Mutating a minibinder against a HemS/ChuX domain protein

The target was a haemin-degrading HemS/ChuX domain-containing protein from Nitrospirota.

Target sequence: MTGREQILEALEAALACGDTSVIVRSAGAIAEVHGLLTLRQGAEWVTLGEEGQTHVHLKIEDGCRLRYAQPDEGNAALELVGADGDLLCRVSFRGTNQARADNYHSERAAKVREHFGYLAERAGT

Starting binder sequence: SRRERALAKARRIVDEVNRGLPPGSRITVKRIVEFDGEVFVILIAGNEGSPERVSLAIPESASDEQYRERLRALAAQSSDGAAARQ

The predicted pose of the binder on its target:
Amino acid sequence: MTGREQILEALEAALACGDTSVIVRSAGAIAEVHGLLTLRQGAEWVTLGEEGQTHVHLKIEDGCRLRYAQPDEGNAALELVGADGDLLCRVSFRGTNQARADNYHSERAAKVREHFGYLAERAGT
Amino acid sequence: SRRERALAKARRIVDEVNRGLPPGSRITVKRIVEFDGEVFVILIAGNEGSPERVSLAIPESASDEQYRERLRALAAQSSDGAAARQ
């Protein structure tokens, strides 16, 4: 995913799928936001969620990309990567972690991969 | 089809809600997302003269009243966000 509009459309679709979490990490903290989130496109910032409620501000600049990842011990996710390669946030699809057999929904995991797997990056690129 | 039904329902309710919005404030139907046996409608609210847009997905299966509530909230969020940002 290369264009800002294409990134926003994929994020909109991911939020629509439901049972998603937006995860932001720093060196010493992890924030996780659940629930039905709107997406607001401002001049500089994209906001997931509503002001006055739990929300996340994302600066989606030129060179940002969105990629699909399915870690061995984690949920499938869309990862928003900054132009410098830093991970800006993850949109995690709950119930898609194969290592969590008691909370793994294989049919959902397959559908997430079908819908978003085109954003997967090749290994070593 | 499901897509046609989803669009028709969304457009009907969007038209209803738009009639109650201030001049220059408008909600539009952007597109459809089909996922996991459900059809979602992506809706966008914006105001004339502002580049800011707010979007939300609503499942086709939502009741008319749920659509109205969410669309009115979406329009309000669009106005508040535009007014509140520096």

Every structure and binding outcome described here came from computation, and none from experimental measurement.

The first mutant, combining V54A in the binder's third strand with Q77M in its second helix, loosened predicted binding. It shortened a hydrophobic side chain and replaced a polar amide with a thioether. Neither design could be placed reliably on the target, so contacts offered no explanation, and the starting design remained the current lead.

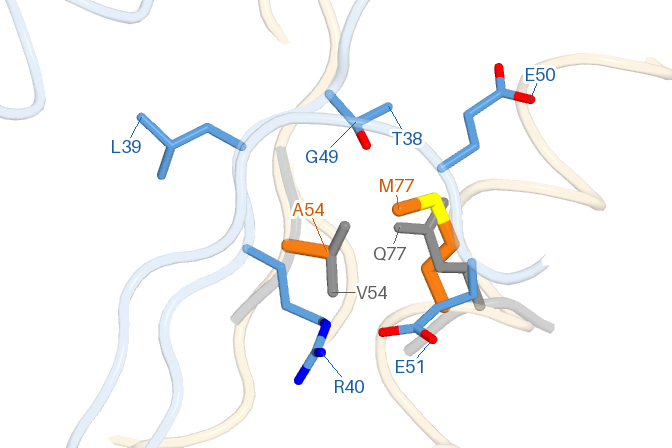
V54A and Q77M near target Thr38, Leu39, Arg40 and Glu50, with old side chains in gray, new ones in orange and target residues in blue. These views use one predicted model apiece and draw its polar contacts as dashes; the discussion ignores those that don't recur across predictions.

E38R, in the second strand, rendered the modelled binder about as sticky as before. The mutation reversed a charge, but the new arginine found no stable partner on the target and was not kept.

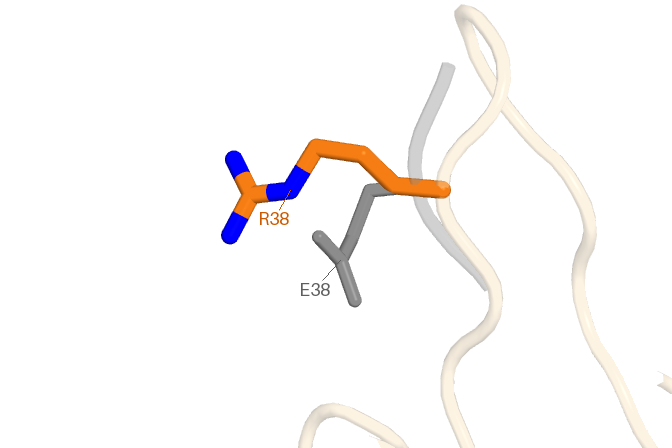
E38R, with no target residue near enough to draw.

Following E52D in a loop and S78V in the second helix, the binder was expected to hold about as tightly as the current lead. The shorter acid and the more hydrophobic helix residue left the binding arrangement uncertain, and both were set aside.

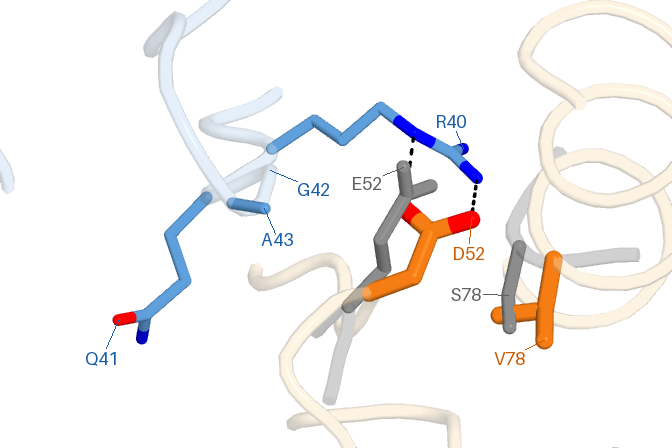
E52D and S78V, shown with target Arg40, Gln41, Gly42 and Ala43.

Judged against the current lead, E34H conferred diminished predicted binding. It removed a negative charge from the first strand, but without a dependable model of the complex, the loss could not be traced to a contact.

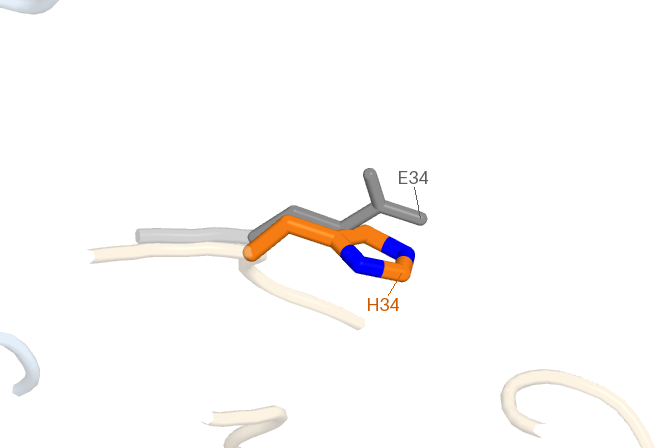
E34H, with no target residue within drawing distance.

R53S likely lost to the current lead on computed binding. A long, positively charged loop residue became a small polar one. Reach or charge may have mattered, although the binder's placement was too uncertain to tell.

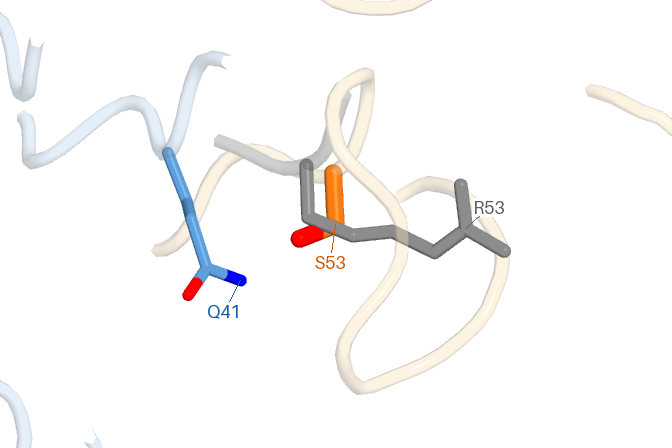
R53S beside target Gln41.

Engineered into the second helix, R70Y loosened predicted binding. A rigid aromatic ring was apparently a poor substitute for the flexible, charged arginine, but there were no trustworthy contacts to show why.

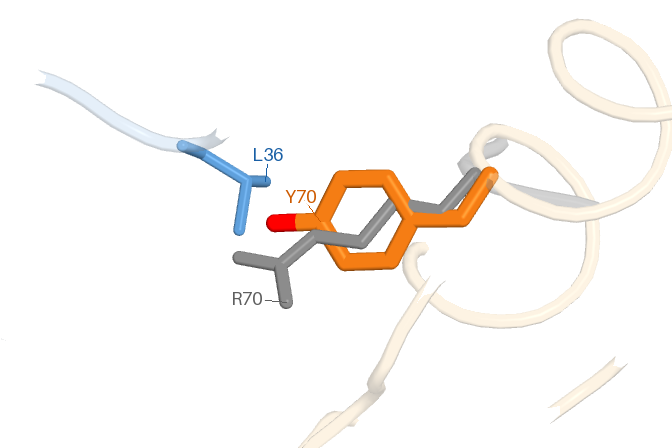
R70Y beside target Leu36.

Together, L56M and A57F made the modelled binder less sticky. These neighbors in the third strand became a more flexible chain and a much larger ring. With the complex still unresolved, neither could be singled out as the cause.

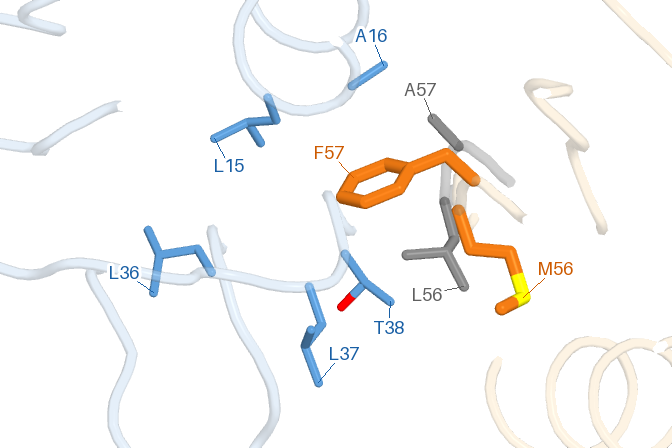
L56M and A57F near target Leu15, Ala16, Leu36, Leu37 and Thr38.

After F35Y in the first strand, the binder was predicted to bind less tightly. Tyrosine adds only a hydroxyl, which can be costly if buried without a hydrogen-bond partner, though the uncertain structures could not confirm that explanation.

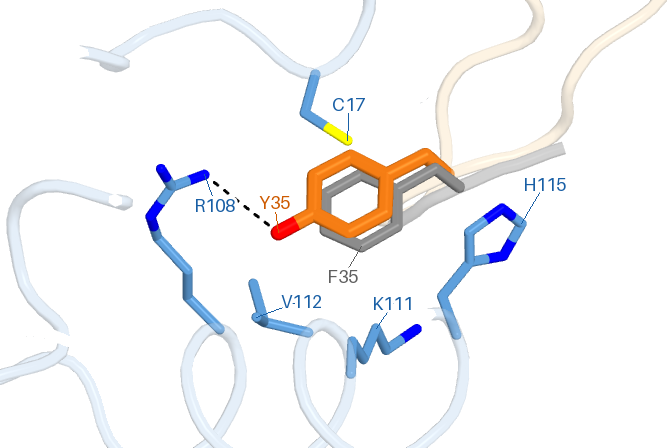
F35Y among target Cys17, Arg108, Lys111, Val112 and His115.

Compared with the current lead, still the starting design, D80R conferred improved predicted binding. Whereas Asp80 had no reliably modelled contacts, Arg80 formed a salt bridge from the second helix to target Glu50. Replacing a like charge with an opposite one near this acid plausibly helped the binder settle. This mutant became the current lead.

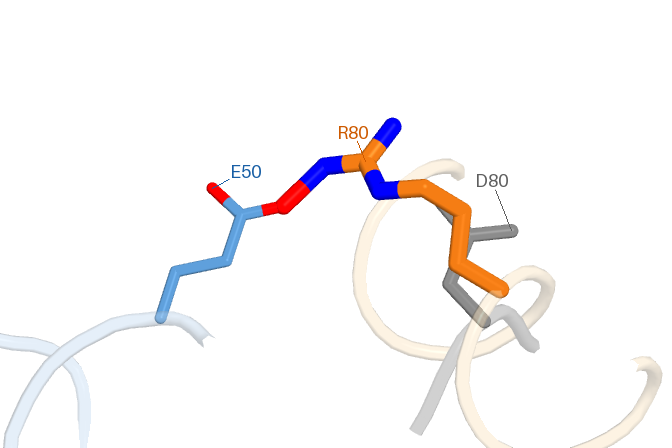
D80R beside target Glu50.

The pair F40S and E52D likely won on computed binding, and by a wide margin. In the second strand, Phe40 had rested against target Ala16, which Ser40 only grazed. In the loop, Glu52 had formed a salt bridge with target Arg40 and lain against target Gly42, while Asp52 made just a glancing contact with that arginine.

Elsewhere, binder Val33 now met target Ala16, and binder Pro51 gained packing and a backbone hydrogen bond with target Gly42. Binder Arg31 lost its packing against target Glu9, and binder Ser55 its hydrogen bond to the backbone of target Leu39. The smaller side chains may have allowed a better overall fit, but neither mutation was tested alone. Both were carried forward with D80R.

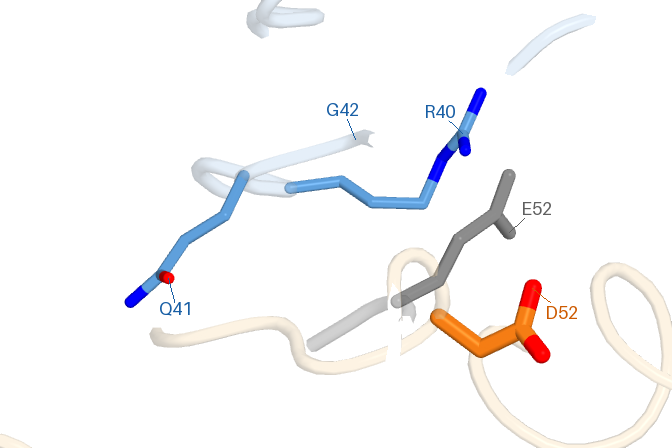
E52D near target Arg40, Gln41 and Gly42.

Introduced into this new lead, V54T greatly loosened predicted binding. Val54 had nestled against target Thr38, Leu39 and Arg40, and threonine lost the leucine contact. Binder Pro51 also let go of target Gly42, and binder Leu74 of target Thr38, although binder Ser55 regained its hydrogen bond. Because valine and threonine have similar shapes, the result suggested that a hydroxyl was poorly tolerated at this packed site.

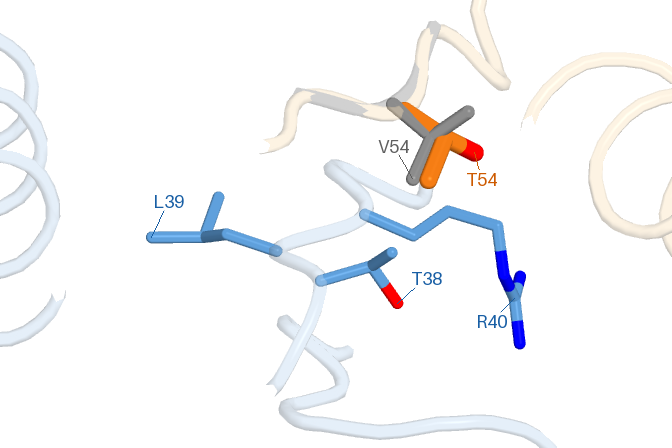
V54T against target Thr38, Leu39 and Arg40.

A57L left the modelled binder far less sticky. Ala57 had sat against target Ala16, whereas the mutant could no longer be placed with confidence. There was probably little room for more than a methyl group, a reading consistent with the earlier loss by the mutant containing A57F.

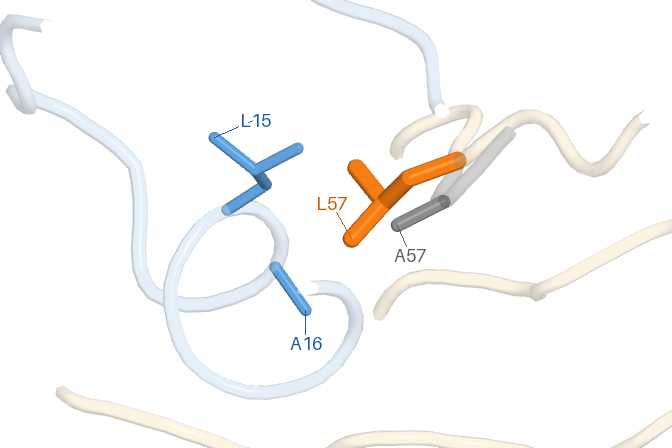
A57L beside target Leu15 and Ala16.

With R70Y and L74R in the second helix, the binder was expected to bind far less tightly. Arg70 had leaned on target Leu36 and Leu74 on target Thr38, and the mutant had no dependable binding arrangement. Putting a charge in place of leucine may have disrupted packing, but R70Y had already been unfavorable alone, so L74R could not take all the blame.

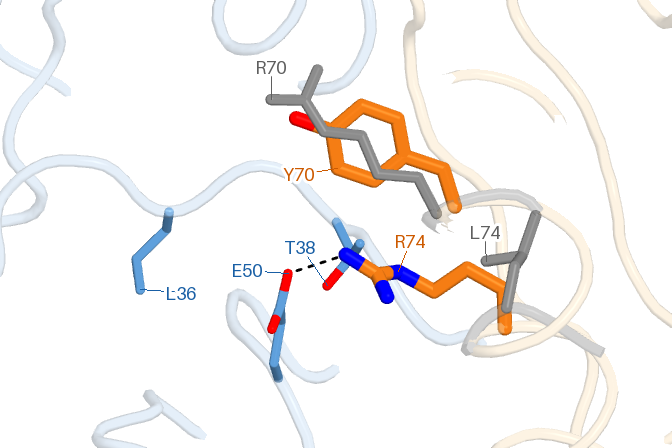
R70Y and L74R near target Leu36, Thr38 and Glu50.

Relative to the current lead, S40L with L56D conferred sharply diminished predicted binding. Leu40 restored packing against target Ala16. In the third strand, however, Leu56 had touched both target Leu36 and Thr38, and Asp56 kept only the threonine. Binder Val33, Arg70 and Gln77 also lost packing contacts. A carboxylate beside a hydrophobic patch was a plausible cause, though renewed bulk at binder position 40 could have contributed.

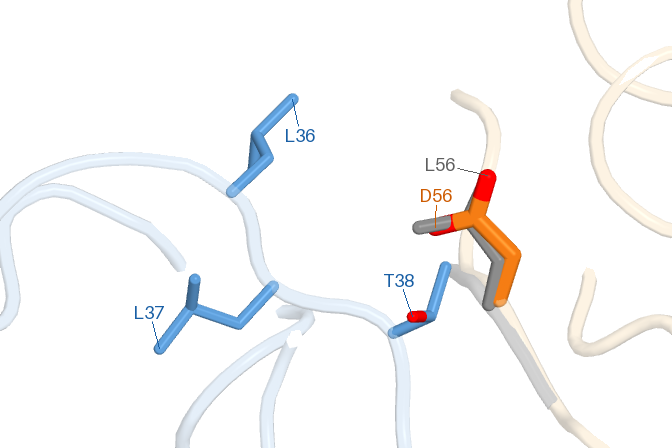
L56D near target Leu36, Leu37 and Thr38.

R31G with R80A likely tied with the current lead on computed binding. In the first strand, Arg31 had made a salt bridge with target Glu12 and a hydrogen bond to the backbone of target Glu9, while helical Arg80 had paired with target Glu50. Neither replacement held a lasting contact, and binder Val54 lost target Leu39. Meanwhile, binder Asp36 gained a salt bridge with target Arg108, and binder Ile42 settled against target Glu12 and Ala16. These gains may have offset the losses. The current lead kept both arginines.

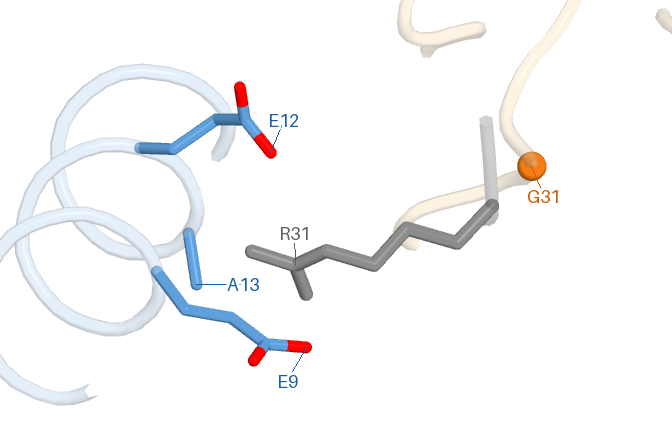
R31G near target Glu9, Glu12 and Ala13.

Engineered into the current lead, E38R tightened predicted binding and was kept. Glu38 had lacked a consistent partner, but Arg38 reached from the second strand to form a salt bridge with target Asp19. Binder Arg31 switched its salt bridge from target Glu12 to Glu9, binder Asp36 and Ile42 gained packing with target Arg108 and Glu12 respectively, and binder Val54 lost target Leu39. The same mutation had made no clear difference in the starting design, so its benefit probably depended on the intervening mutations having positioned the binder.

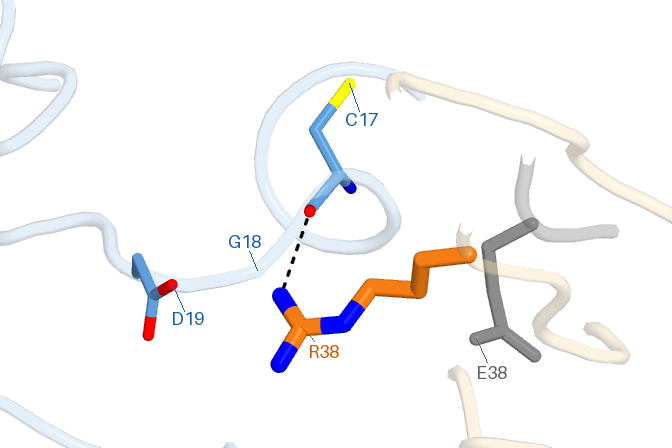
E38R near target Cys17, Gly18 and Asp19.

That mutant was the best design overall, carrying E38R, F40S, E52D and D80R. Its predicted binding was far better than that of the starting design, and its interface was modelled with confidence.

Final binder sequence: SRRERALAKARRIVDEVNRGLPPGSRITVKRIVEFDGRVSVILIAGNEGSPDRVSLAIPESASDEQYRERLRALAAQSSRGAAARQ

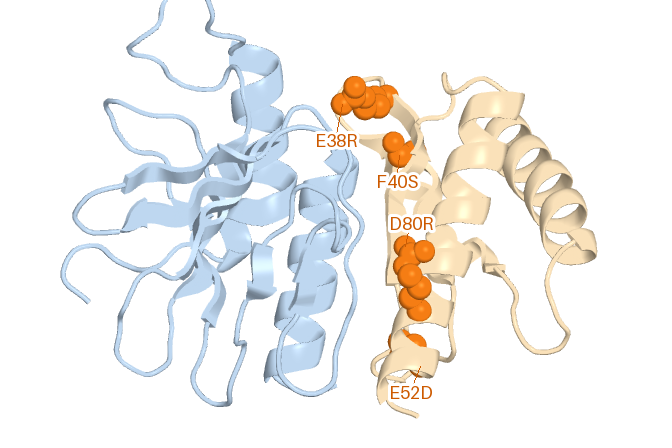
The whole final complex, with the target in pale blue, the binder in pale orange and the side chains that differ from the start as orange spheres.

Taken together, the predictions favored a closely fitting third strand laid along target residues Leu36 to Arg40. Binder Val54 and Leu56 supplied nonpolar packing, Ser55 paired its backbone with target Leu39, and the small Ala57 fitted against target Ala16. The preceding binder loop added backbone hydrogen bonds from Pro51 and Arg53 to target Gly42 and Gln41. From the second helix, Arg70, Leu74 and Gln77 covered target Leu36 and Thr38. Hydrophobic binder Val33 and Ile42 met target Ala16, while binder Phe35 lay among target Cys17, Lys111, Val112 and His115.

Around this core, the models favored positive side chains facing the target's acids: Arg38 at Asp19 and Arg80 at Glu50, accompanied by Lys30, Arg31 and Arg53 at target Glu9 and Glu12. Binder Arg31 and Arg80 could nevertheless be removed together at little predicted cost once Ser40 and Asp52, favored as a pair, were present. The predictions argued against polarity at binder position 54, bulk at 57, tyrosine at 35 or 70, histidine at 34 and serine at 53. Charges at 56 and 74 also looked unfavorable, although each was tried only alongside another mutation.